# Reading a minibinder's interface with a Nitrosomonas DUF4154 protein

The surface this binder covers combines two helical stretches, rich in aromatic and aliphatic side chains, with an exposed strand edge and a rim of polar residues. It belongs to a DUF4154 domain-containing protein from Nitrosomonas, and the 71-residue minibinder lays its own strands and loops across it.

Target sequence: MANADEPVEYKVKAAFIYNFIAFTQWPEETGQTLNVCFHGEDYFENEIDKLQHRSVNNHQLSVIRTDSIDQLQDCQVVFFSKSEREKFPALLDALQDKPVLTLADSPDAAAQGIAINMVLVNEKIVFEINLNRARSSGLNISARLLNLATKVY

Starting binder: RIKAFYNEAKGRYSGLSAEVEIDGETVTAYAFEGKDENGDTAIHLLVERNNKVQIYEYDPETDEAILVLEN

Backbone model:
Amino acid sequence: MANADEPVEYKVKAAFIYNFIAFTQWPEETGQTLNVCFHGEDYFENEIDKLQHRSVNNHQLSVIRTDSIDQLQDCQVVFFSKSEREKFPALLDALQDKPVLTLADSPDAAAQGIAINMVLVNEKIVFEINLNRARSSGLNISARLLNLATKVY
Amino acid sequence: RIKAFYNEAKGRYSGLSAEVEIDGETVTAYAFEGKDENGDTAIHLLVERNNKVQIYEYDPETDEAILVLEN
């Protein structure tokens, strides 16, 4: 019986976003609230609303949906949907050296500079990490999470 | 060490998520493929439990899971 469809996939990806945040450390000047921004076409729908007000470590999450590049400057996490794939160079350049955890689920996104990319392979999630991007952003990704990634740049 | 029944649960679900038993408690686990200690691909389970996020490495031959990461 086929019971995996697009809603289940994005429910699972939303859970991974929460967990990537749980294993990342922002600079101390970052406040209590982490603005988790979703940029581009919304494949998550209601699943990311469940992140709103959740606690993780010493932070509380606030979900923001935006297509405004200027608003991304206020984000601590940005997920770029597949619709934004052609724009990754410009979007990543705008966030260069800022303490923003960049996420995607697009082919080759980690190689292009996205800090953590999710890929669906054989009905399982794998993730790739661009460590150079995370370090230049001042973010500290758990070494144990890095070791679990299928690829690290 | 925690016993997990991932193979039976996976047969009832798509392979992206399953219900598993950890310490006598049934919890939802999200499967992913990560590298083990030797750099080889192994199945891992992402679980929210005890107000923490936990990652287990799953051994399909023994049907057991070992906690490898927790925030």
């Amino acid at each position: 019986m086929a019971n995996a469809d697009e809603p289940v996939e994005y429910k699972v990806k939303a859970a991974f976003i929460y967990n990537f945040i749980a294993f990342t450390q922002w600079p101390e000047e970052t406040g209590q609230t982490l603005n988790v921004c979703f940029h581009g076409e919304d494949y998550f729908e209601n699943e990311i609303d469940k992140l709103q007000h959740r606690s993780v470590n010493n932070h509380q999450l606030s979900v923001i949906r935006t297509d405004s590049i200027d608003q991304l400057q206020d984000c601590q996490v940005v997920f770029f949907s597949k619709s934004e794939r052609e724009k990754f160079p410009a979007l990543l350049d705008a966030l260069q050296d800022k303490p923003v955890l960049t996420l995607a689920d697009s082919p080759d996104a980690a190689a292009q500079g996205i800090a953590i990319n999710m890929v669906l392979v054989n009905e399982k999630i794998v993730f790739e990490i661009n460590l150079n991007r995370a370090r230049s952003s001042g973010l500290n990704i758990s070494a144990r999470l890095l070791n679990l990634a299928t690829k690290v740049y | 060490r925690i016993k997990a029944f991932y193979n039976e649960a996976k047969g009832r679900y798509s392979g992206l998520s399953a219900e598993v038993e950890i310490d006598g408690e049934t919890v939802t686990a999200y499967a992913f493929e990560g590298k083990d200690e030797n750099g080889d691909t192994a199945i891992h389970l992402l679980v929210e439990r005890n107000n923490k996020v936990q990652i287990y490495e799953y051994d399909p031959e023994t049907d057991e899971a070992i906690l490898v990461l927790e925030n």

All structures and binding changes here come from a computer model's assessment of predicted interfaces, not from measurement. Each round alters the template, meaning the best design so far. Substituted residues always belong to the binder, and the residues they contact belong to the target.

## Round 1: lysine in place of Ser14, tyrosine in place of His44

Ser14, in a loop, grazes the target's Glu123, while His44, on strand 3, rests on Leu148. Do these substitutions impair binding?

Result: No, predicted binding improves, and this becomes the template. Lys14 finds no stable partner, Tyr44 keeps Leu148, and the binder's Ala31 gains a backbone hydrogen bond to Ile125, although Glu33 stops packing on Lys124. A larger ring may cover the leucine better, but neither substitution is tested alone.

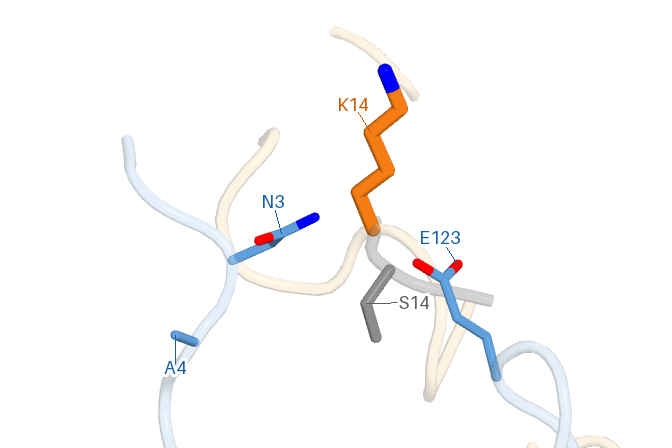
Lysine in place of Ser14 near Asn3, Ala4 and Glu123, with the old side chain gray, the new one orange and target residues blue. Each close-up shows one of several predicted models, with close polar atoms joined by dashes; the text goes by what most predictions agree on, which may be fewer bonds.

## Round 2: tryptophan in place of Phe32, methionine in place of Asn51, leucine in place of Asn71

Phe32, on strand 2, sits against Phe16, Ile125, Phe127 and Leu148. In the loops, Asn51 brushes Tyr18, and Asn71 contacts Ala22 and Phe23 and hydrogen-bonds to Asn57. Would you expect the complex to be destabilised?

Result: Yes, it is likely much destabilised, and the template stays. No reliable binding arrangement emerges. Tryptophan may crowd the hydrophobic cluster, and leucine cannot make asparagine's side-chain hydrogen bond.

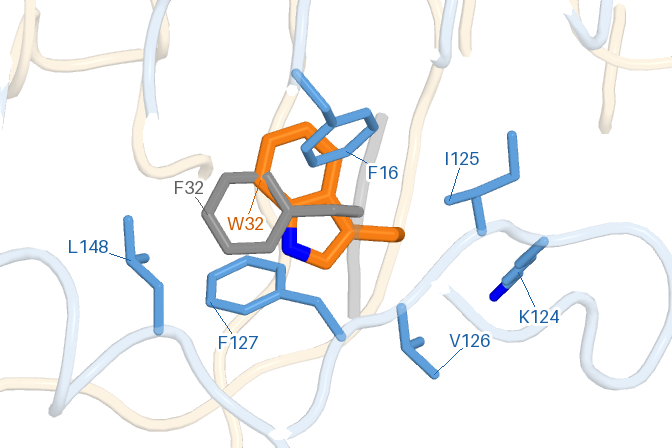
Tryptophan in place of Phe32, with Phe16, Ile125, Phe127 and Leu148.

## Round 3: phenylalanine in place of Tyr30, aspartate in place of Lys35

On strand 2, Tyr30 lies over Val12, Ala15 and Phe16. Lys35 hydrogen-bonds to the backbones of Leu148 and Thr150 and leans on the latter. What outcome is expected relative to the template?

Result: Binding is likely severely impaired, so both are discarded. The model cannot place the binder with confidence. Short, acidic aspartate may fail to replace lysine's reach, though the missing tyrosine hydroxyl could also matter.

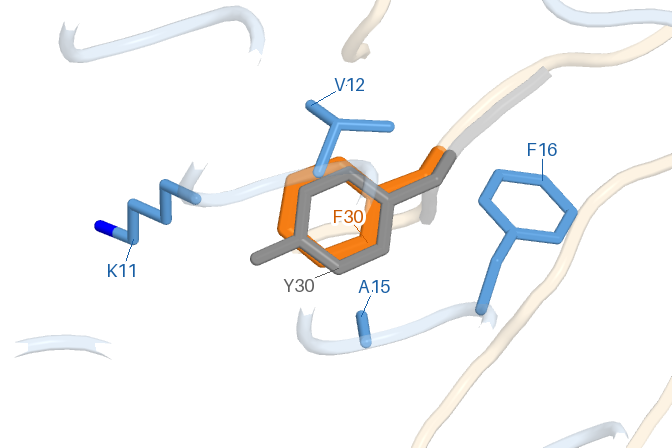
Phenylalanine in place of Tyr30, beside Val12, Ala15 and Phe16.

## Round 4: isoleucine in place of Leu46, arginine in place of Glu48, leucine in place of Val53

On strand 3, Leu46 touches Phe16 and Asn19, and Glu48 forms a salt bridge with Arg54. Val53, on strand 4, meets Tyr18, Asn19, Ala22 and Phe23. Does this cost any binding?

Result: Yes, a large loss is predicted, and none is kept. The binder's position becomes uncertain. Arginine facing Arg54 plausibly turns attraction into repulsion, and the reshaped aliphatic residues may also fit poorly.

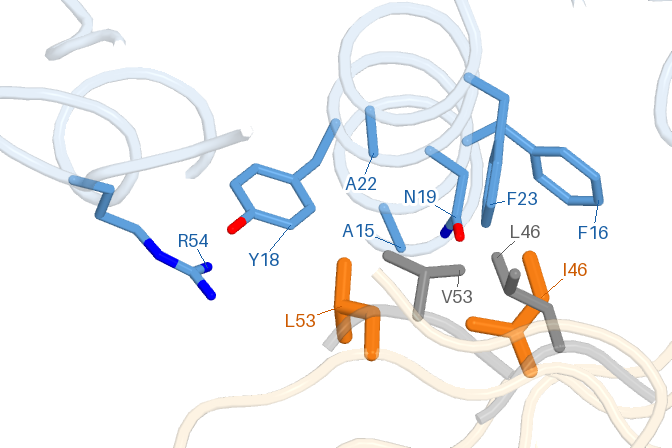
Leucine in place of Val53 and isoleucine in place of Leu46, near Phe16, Tyr18, Asn19 and Phe23.

## Round 5: phenylalanine in place of Tyr13, asparagine in place of Gly15

In the loop, Tyr13 has no lasting target contact and Gly15 skims Glu123. Is this variant worse at binding than the template?

Result: No, it is predicted to be better and is carried forward. Phe13 brushes Glu123, and Asn15 reaches Val8. The added contact may help, as may replacing a flexible glycine.

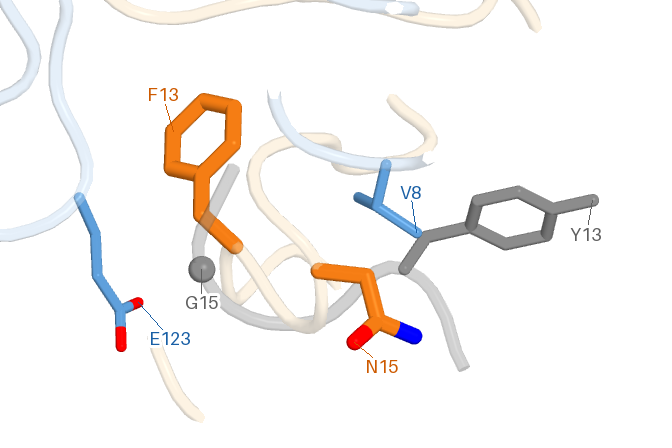
Asparagine in place of Gly15 and phenylalanine in place of Tyr13, near Val8 and Glu123, with the old binder laid onto the new pose.

## Round 6: aspartate in place of Asn7, proline in place of Ala31

Asn7 lies in a loop without a steady partner. Ala31, on strand 2, touches Lys124 and shares a backbone hydrogen bond with Ile125. How does the variant stack up against the template?

Result: Ahead of it in the prediction, so both are adopted. Asp7 still has no partner, Pro31 only grazes Phe16, Lys124 and Ile125, and the binder's Ile43 leaves Lys124. These contacts do not explain the gain; proline may instead hold the backbone in a useful shape.

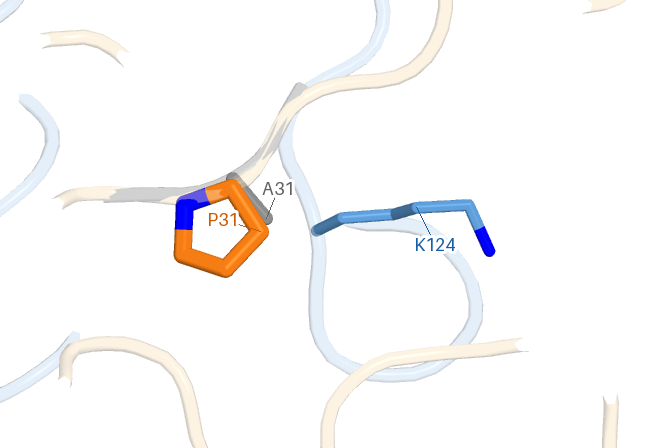
Proline in place of Ala31, beside Lys124.

## Round 7: glutamate in place of Lys14, alanine in place of Pro31

Lys14 sits at the fringe of Glu123, and Pro31 lightly touches Phe16, Lys124 and Ile125. Does this pair impair binding?

Result: Yes, modelled binding is heavily impaired, and the template stands. Ala31 regains its Lys124 contact and its bond to Ile125, so recovered contacts are no guarantee of improvement. Glu14 remains near Glu123, suggesting repulsion, and proline's rigidity may be missed.

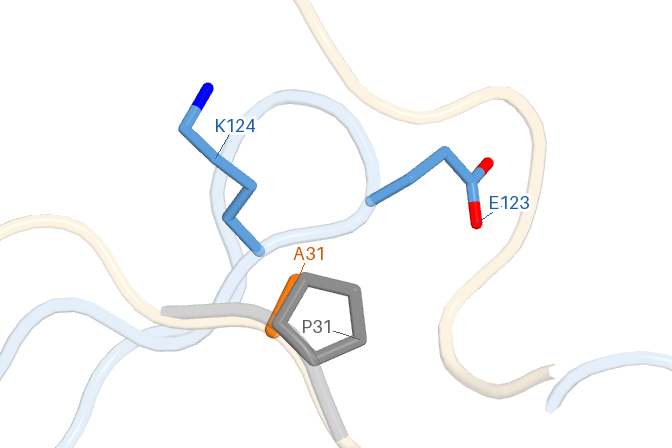
Alanine in place of Pro31, with Glu123 and Lys124.

## Round 8: proline in place of Leu16, phenylalanine in place of Tyr44, aspartate in place of Glu48

Loop residue Leu16 contacts Val8, Glu9, Val12, Leu120 and Glu123. Tyr44 covers Leu148, and Glu48 pairs with Arg54. Would you expect these changes to destabilise the complex?

Result: No, it is likely stabilised, giving a new template. Pro16 keeps every partner except Glu9, Phe44 stays on Leu148, and Asp48 retains the salt bridge. The binder's Asn51 now hydrogen-bonds to Arg54, and Pro31 settles against Lys124. A stiffer loop and a second partner for Arg54 may both contribute.

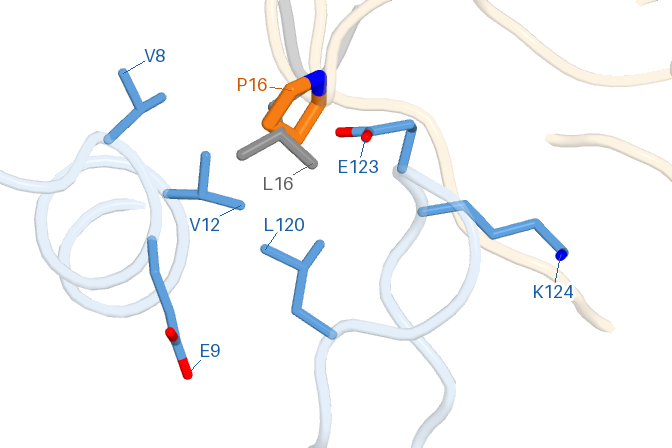
Proline in place of Leu16, among Val8, Val12, Leu120 and Glu123.

## Round 9: methionine in place of Phe32, tyrosine in place of Asn71

Phe32 occupies the cluster around Phe16 and Phe127, while Asn71 lies on Ala22 and Phe23 and bonds to Asn57. What binding outcome is expected?

Result: Likely far below the template, which is retained. The prediction yields no dependable complex. Flexible methionine may fill the cluster less well than a flat ring, and tyrosine may be too bulky beside Asn57.

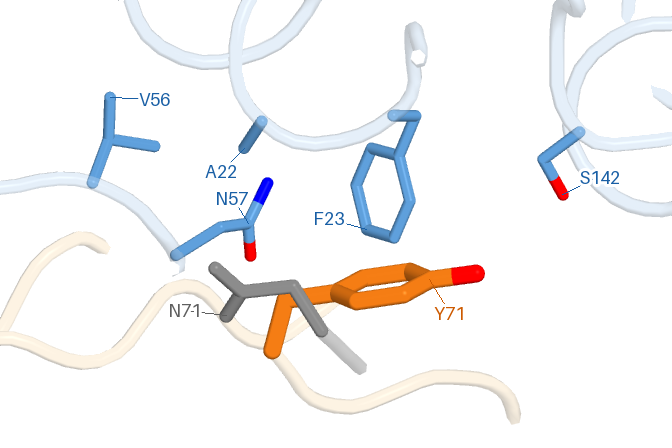
Tyrosine in place of Asn71, near Ala22, Phe23 and Asn57, with the variant laid onto the earlier design's pose.

## Round 10: tyrosine in place of Phe13, lysine in place of Pro31

Phe13 just reaches Glu123. In the current template, Pro31 contacts Lys124 and makes a backbone hydrogen bond with Ile125. Is there a cost in binding?

Result: Yes, the computed cost is large, and neither is kept. Both positions preserve their contacts, but the binder's Arg12 loses its hydrogen bond and packing with Asn122. Lys31 may be repelled by Lys124, although round 7 hints that losing proline is itself costly.

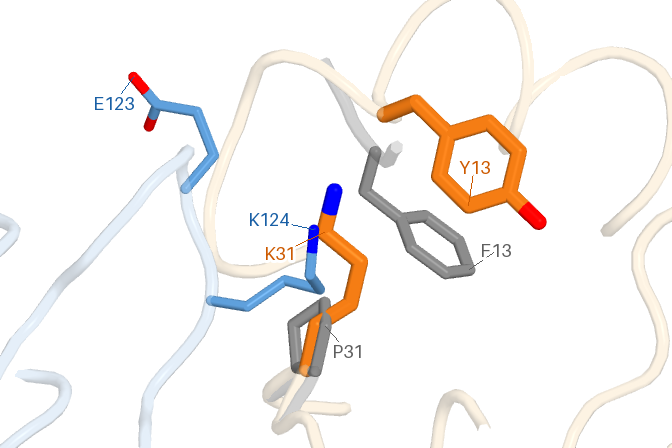
Lysine in place of Pro31 and tyrosine in place of Phe13, beside Glu123 and Lys124.

## Round 11: serine in place of Phe44, methionine in place of Leu69

Phe44 rests on Leu148, and Leu69, on strand 5, contacts Phe23, Arg144 and Leu145. Is this variant a worse binder?

Result: No, it is predicted to be about equivalent, and the template is unchanged. Ser44 scarcely reaches Leu148, while Met69 keeps all three partners. The binder's Glu33 trades its Lys124 salt bridge for contacts with Val126 and Thr150, Lys35 loses its bond to Leu148, and Pro16 reaches Ala4. These shifts may cancel, and a ring at 44 appears dispensable here.

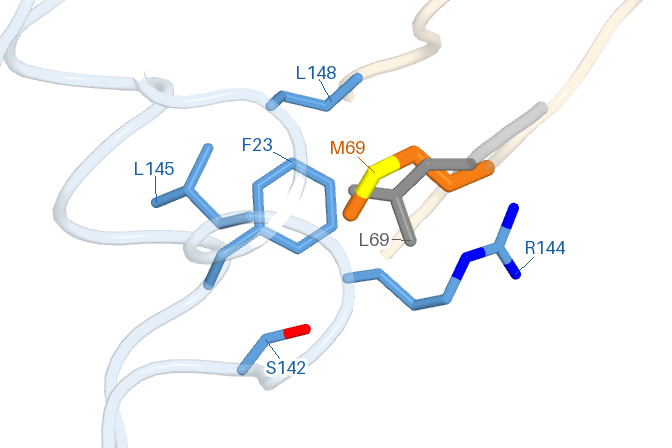
Methionine in place of Leu69, with Phe23, Arg144 and Leu145.

## Round 12: methionine in place of Asn15, phenylalanine in place of Leu69

Asn15 now only skims Glu123, while Leu69 nestles among Phe23, Arg144 and Leu145. How does the variant compare?

Result: Behind the template in predicted binding, so it is dropped. Met15 touches Val8, but Phe69 misses Leu145. Despite small gains elsewhere, the binder's Val53 loses Tyr18 and Ala22, and Asn51 releases Arg54. A rigid ring may fit worse than leucine or methionine and displace its neighbours.

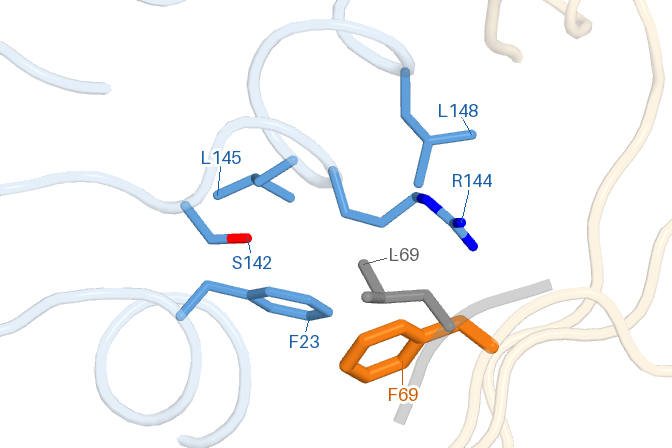
Phenylalanine in place of Leu69, with Phe23, Arg144 and Leu145.

## Round 13: alanine in place of Lys14, arginine in place of Val53

Lys14 grazes Glu123, and Val53 sits against Tyr18, Asn19, Ala22 and Phe23. Do these substitutions impair binding?

Result: Yes, predicted binding is impaired, and the template remains. Ala14 still grazes Glu123, but Arg53 misses Phe23. The binder's Leu69 loses Leu145 and Asn51 loses Arg54, though Asn71 gains a bond to Ala22's backbone. A long, charged side chain probably suits this spot less than compact valine.

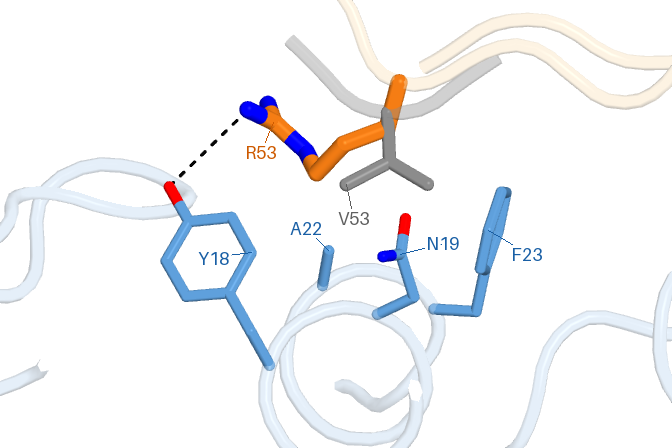
Arginine in place of Val53, beside Tyr18, Asn19, Ala22 and Phe23.

## Round 14: glutamate in place of Lys14, valine in place of Phe32, phenylalanine in place of Leu46

Lys14 borders Glu123, Phe32 fills the hydrophobic cluster, and Leu46 touches Ala15, Phe16 and Asn19. Would you expect a less stable complex?

Result: Yes, likely far less stable, so all three are rejected. No trustworthy placement is found. Valine may leave a cavity that a ring at 46 cannot fill, and Glu14 may again face repulsion.

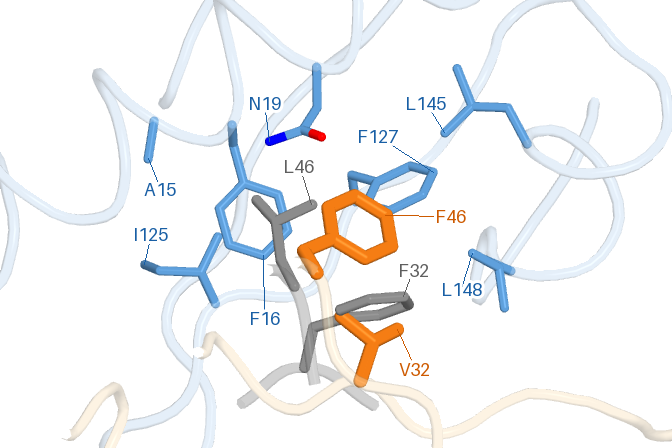
Phenylalanine in place of Leu46 and valine in place of Phe32, near Phe16, Asn19, Phe127 and Leu148.

## Round 15: glutamate in place of Arg12, leucine in place of Pro16

In the loop, Arg12 lies against Asn122 and hydrogen-bonds to it, while Pro16 contacts Val8, Val12, Leu120 and Glu123. What is expected relative to the template?

Result: Binding is likely impaired, and the pair is set aside. Glu12 hardly reaches Asn122, and Leu16 exchanges Val12 for Glu9. The lost hydrogen bond or a looser loop could be responsible.

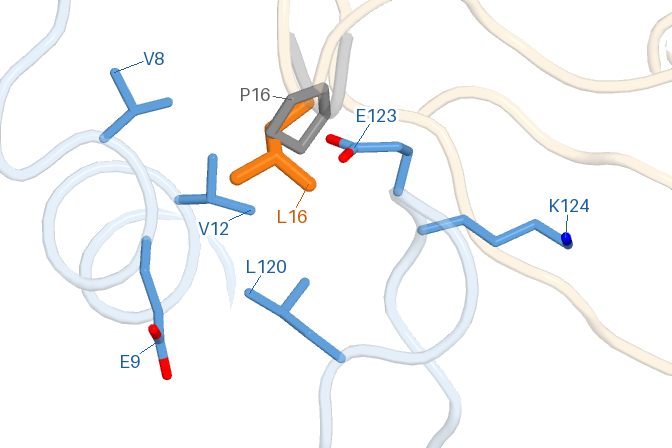
Leucine in place of Pro16, among Val8, Glu9, Val12, Leu120 and Glu123.

## Round 16: arginine in place of Pro16, phenylalanine in place of Asn51

Pro16 sits between the Val8 helix and the Leu120 region, and Asn51 hydrogen-bonds to Arg54. Does this cost any binding?

Result: Yes, a loss is predicted, and the template holds. Arg16 keeps proline's partners and adds Glu9, a bond to Asp5's backbone, and both a hydrogen bond and a salt bridge with Glu123. Phe51 has no stable contact. Losing the Arg54 bond or proline's rigidity may outweigh the additions.

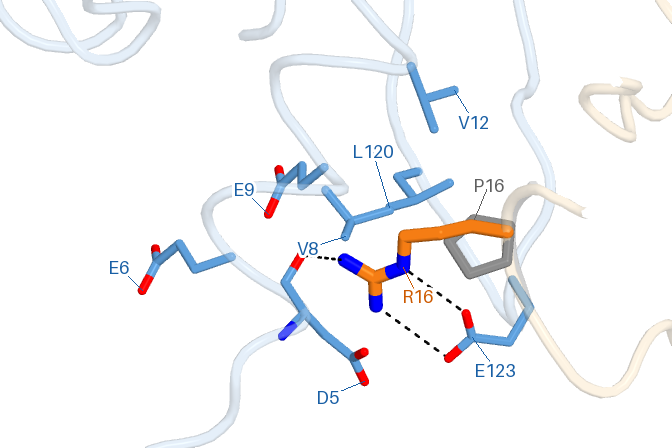
Arginine in place of Pro16, with Asp5, Val8, Glu9 and Glu123.

## Round 17: arginine in place of Phe32, isoleucine in place of Val68

Phe32 contacts Phe16, Ile125, Phe127 and Leu148, while Val68, on strand 5, hydrogen-bonds through its backbone to Arg144. Is the variant worse than the template?

Result: Yes, it is predicted to be much worse and is not kept. The binder cannot be positioned reliably. Burying a charge among hydrophobic residues seems a likelier cause than the modest change at 68.

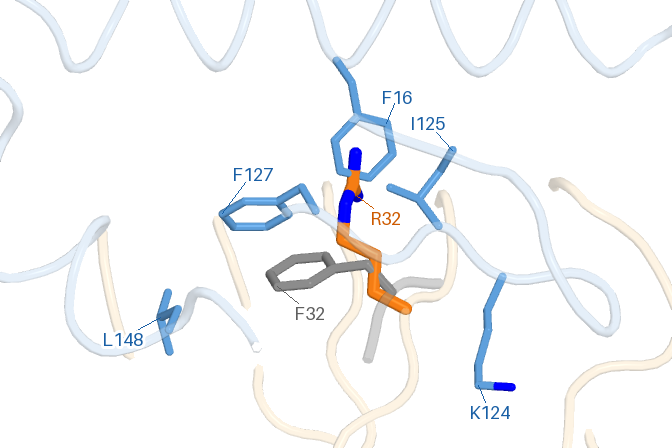
Arginine in place of Phe32, near Phe16, Ile125, Phe127 and Leu148, with the variant laid onto the earlier design's pose.

## Round 18: histidine in place of Phe13, asparagine in place of Phe32, glutamate in place of Leu69

Phe13 brushes Glu123, Phe32 sits in its cluster, and Leu69 meets Phe23, Arg144 and Leu145. How does this variant stack up?

Result: Far behind in the prediction, leaving the template in place. No convincing complex forms in the model, probably because polar groups replace hydrophobic ones at two packing sites.

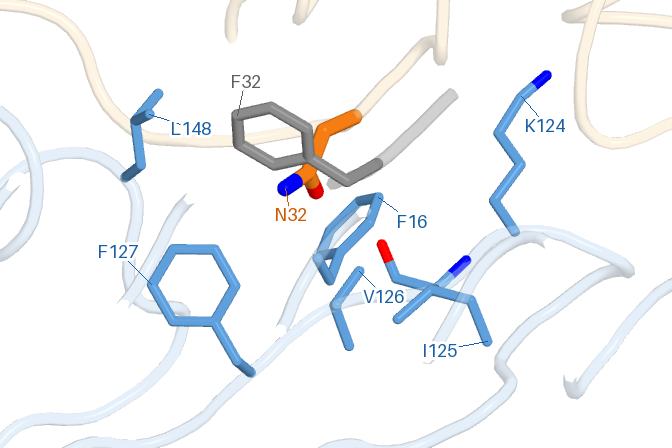
Asparagine in place of Phe32, with Phe16, Ile125, Phe127 and Leu148.

## What this target wants from a binder

The best design comes from round 8, with a confidently modelled interface and far better predicted binding than the start. It carries Asp7, Phe13, Lys14, Asn15, Pro16, Pro31, Phe44 and Asp48.

Final binder: RIKAFYDEAKGRFKNPSAEVEIDGETVTAYPFEGKDENGDTAIFLLVDRNNKVQIYEYDPETDEAILVLEN

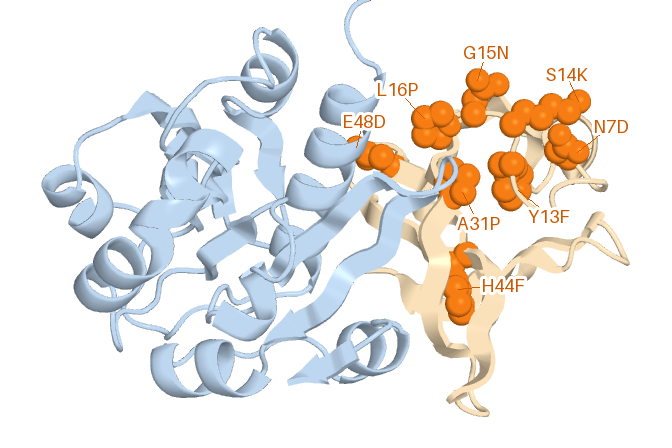
The final complex, with the target pale blue, the binder pale orange and side chains that differ from the start as orange spheres.

Substitutions always came in groups, so each preference is an inference. The predictions most consistently favor phenylalanine at binder position 32, against the target's Phe16, Ile125, Phe127 and Leu148; every variant replacing it fares far worse. Around it they favor the binder's Tyr30, Leu46 and compact Val53 on the helix, and leucine or methionine at 69 against Phe23 and Leu145. Position 44 is more forgiving.

They also favor binder prolines at 16 and 31, along with backbone bonds from strand 2 to the target's Ile125 and Leu148. At the rim, they favor an acid at 48 and asparagine at 51 for Arg54, arginine at 12 for Asn122, asparagine at 71 for Asn57, and lysine at 35 beside Thr150.

The predictions argue against polar or oversized side chains at the hydrophobic sites, and against like charges facing each other: an acid at 14 near the target's Glu123, or a base at 31 near Lys124 or at 48 near Arg54.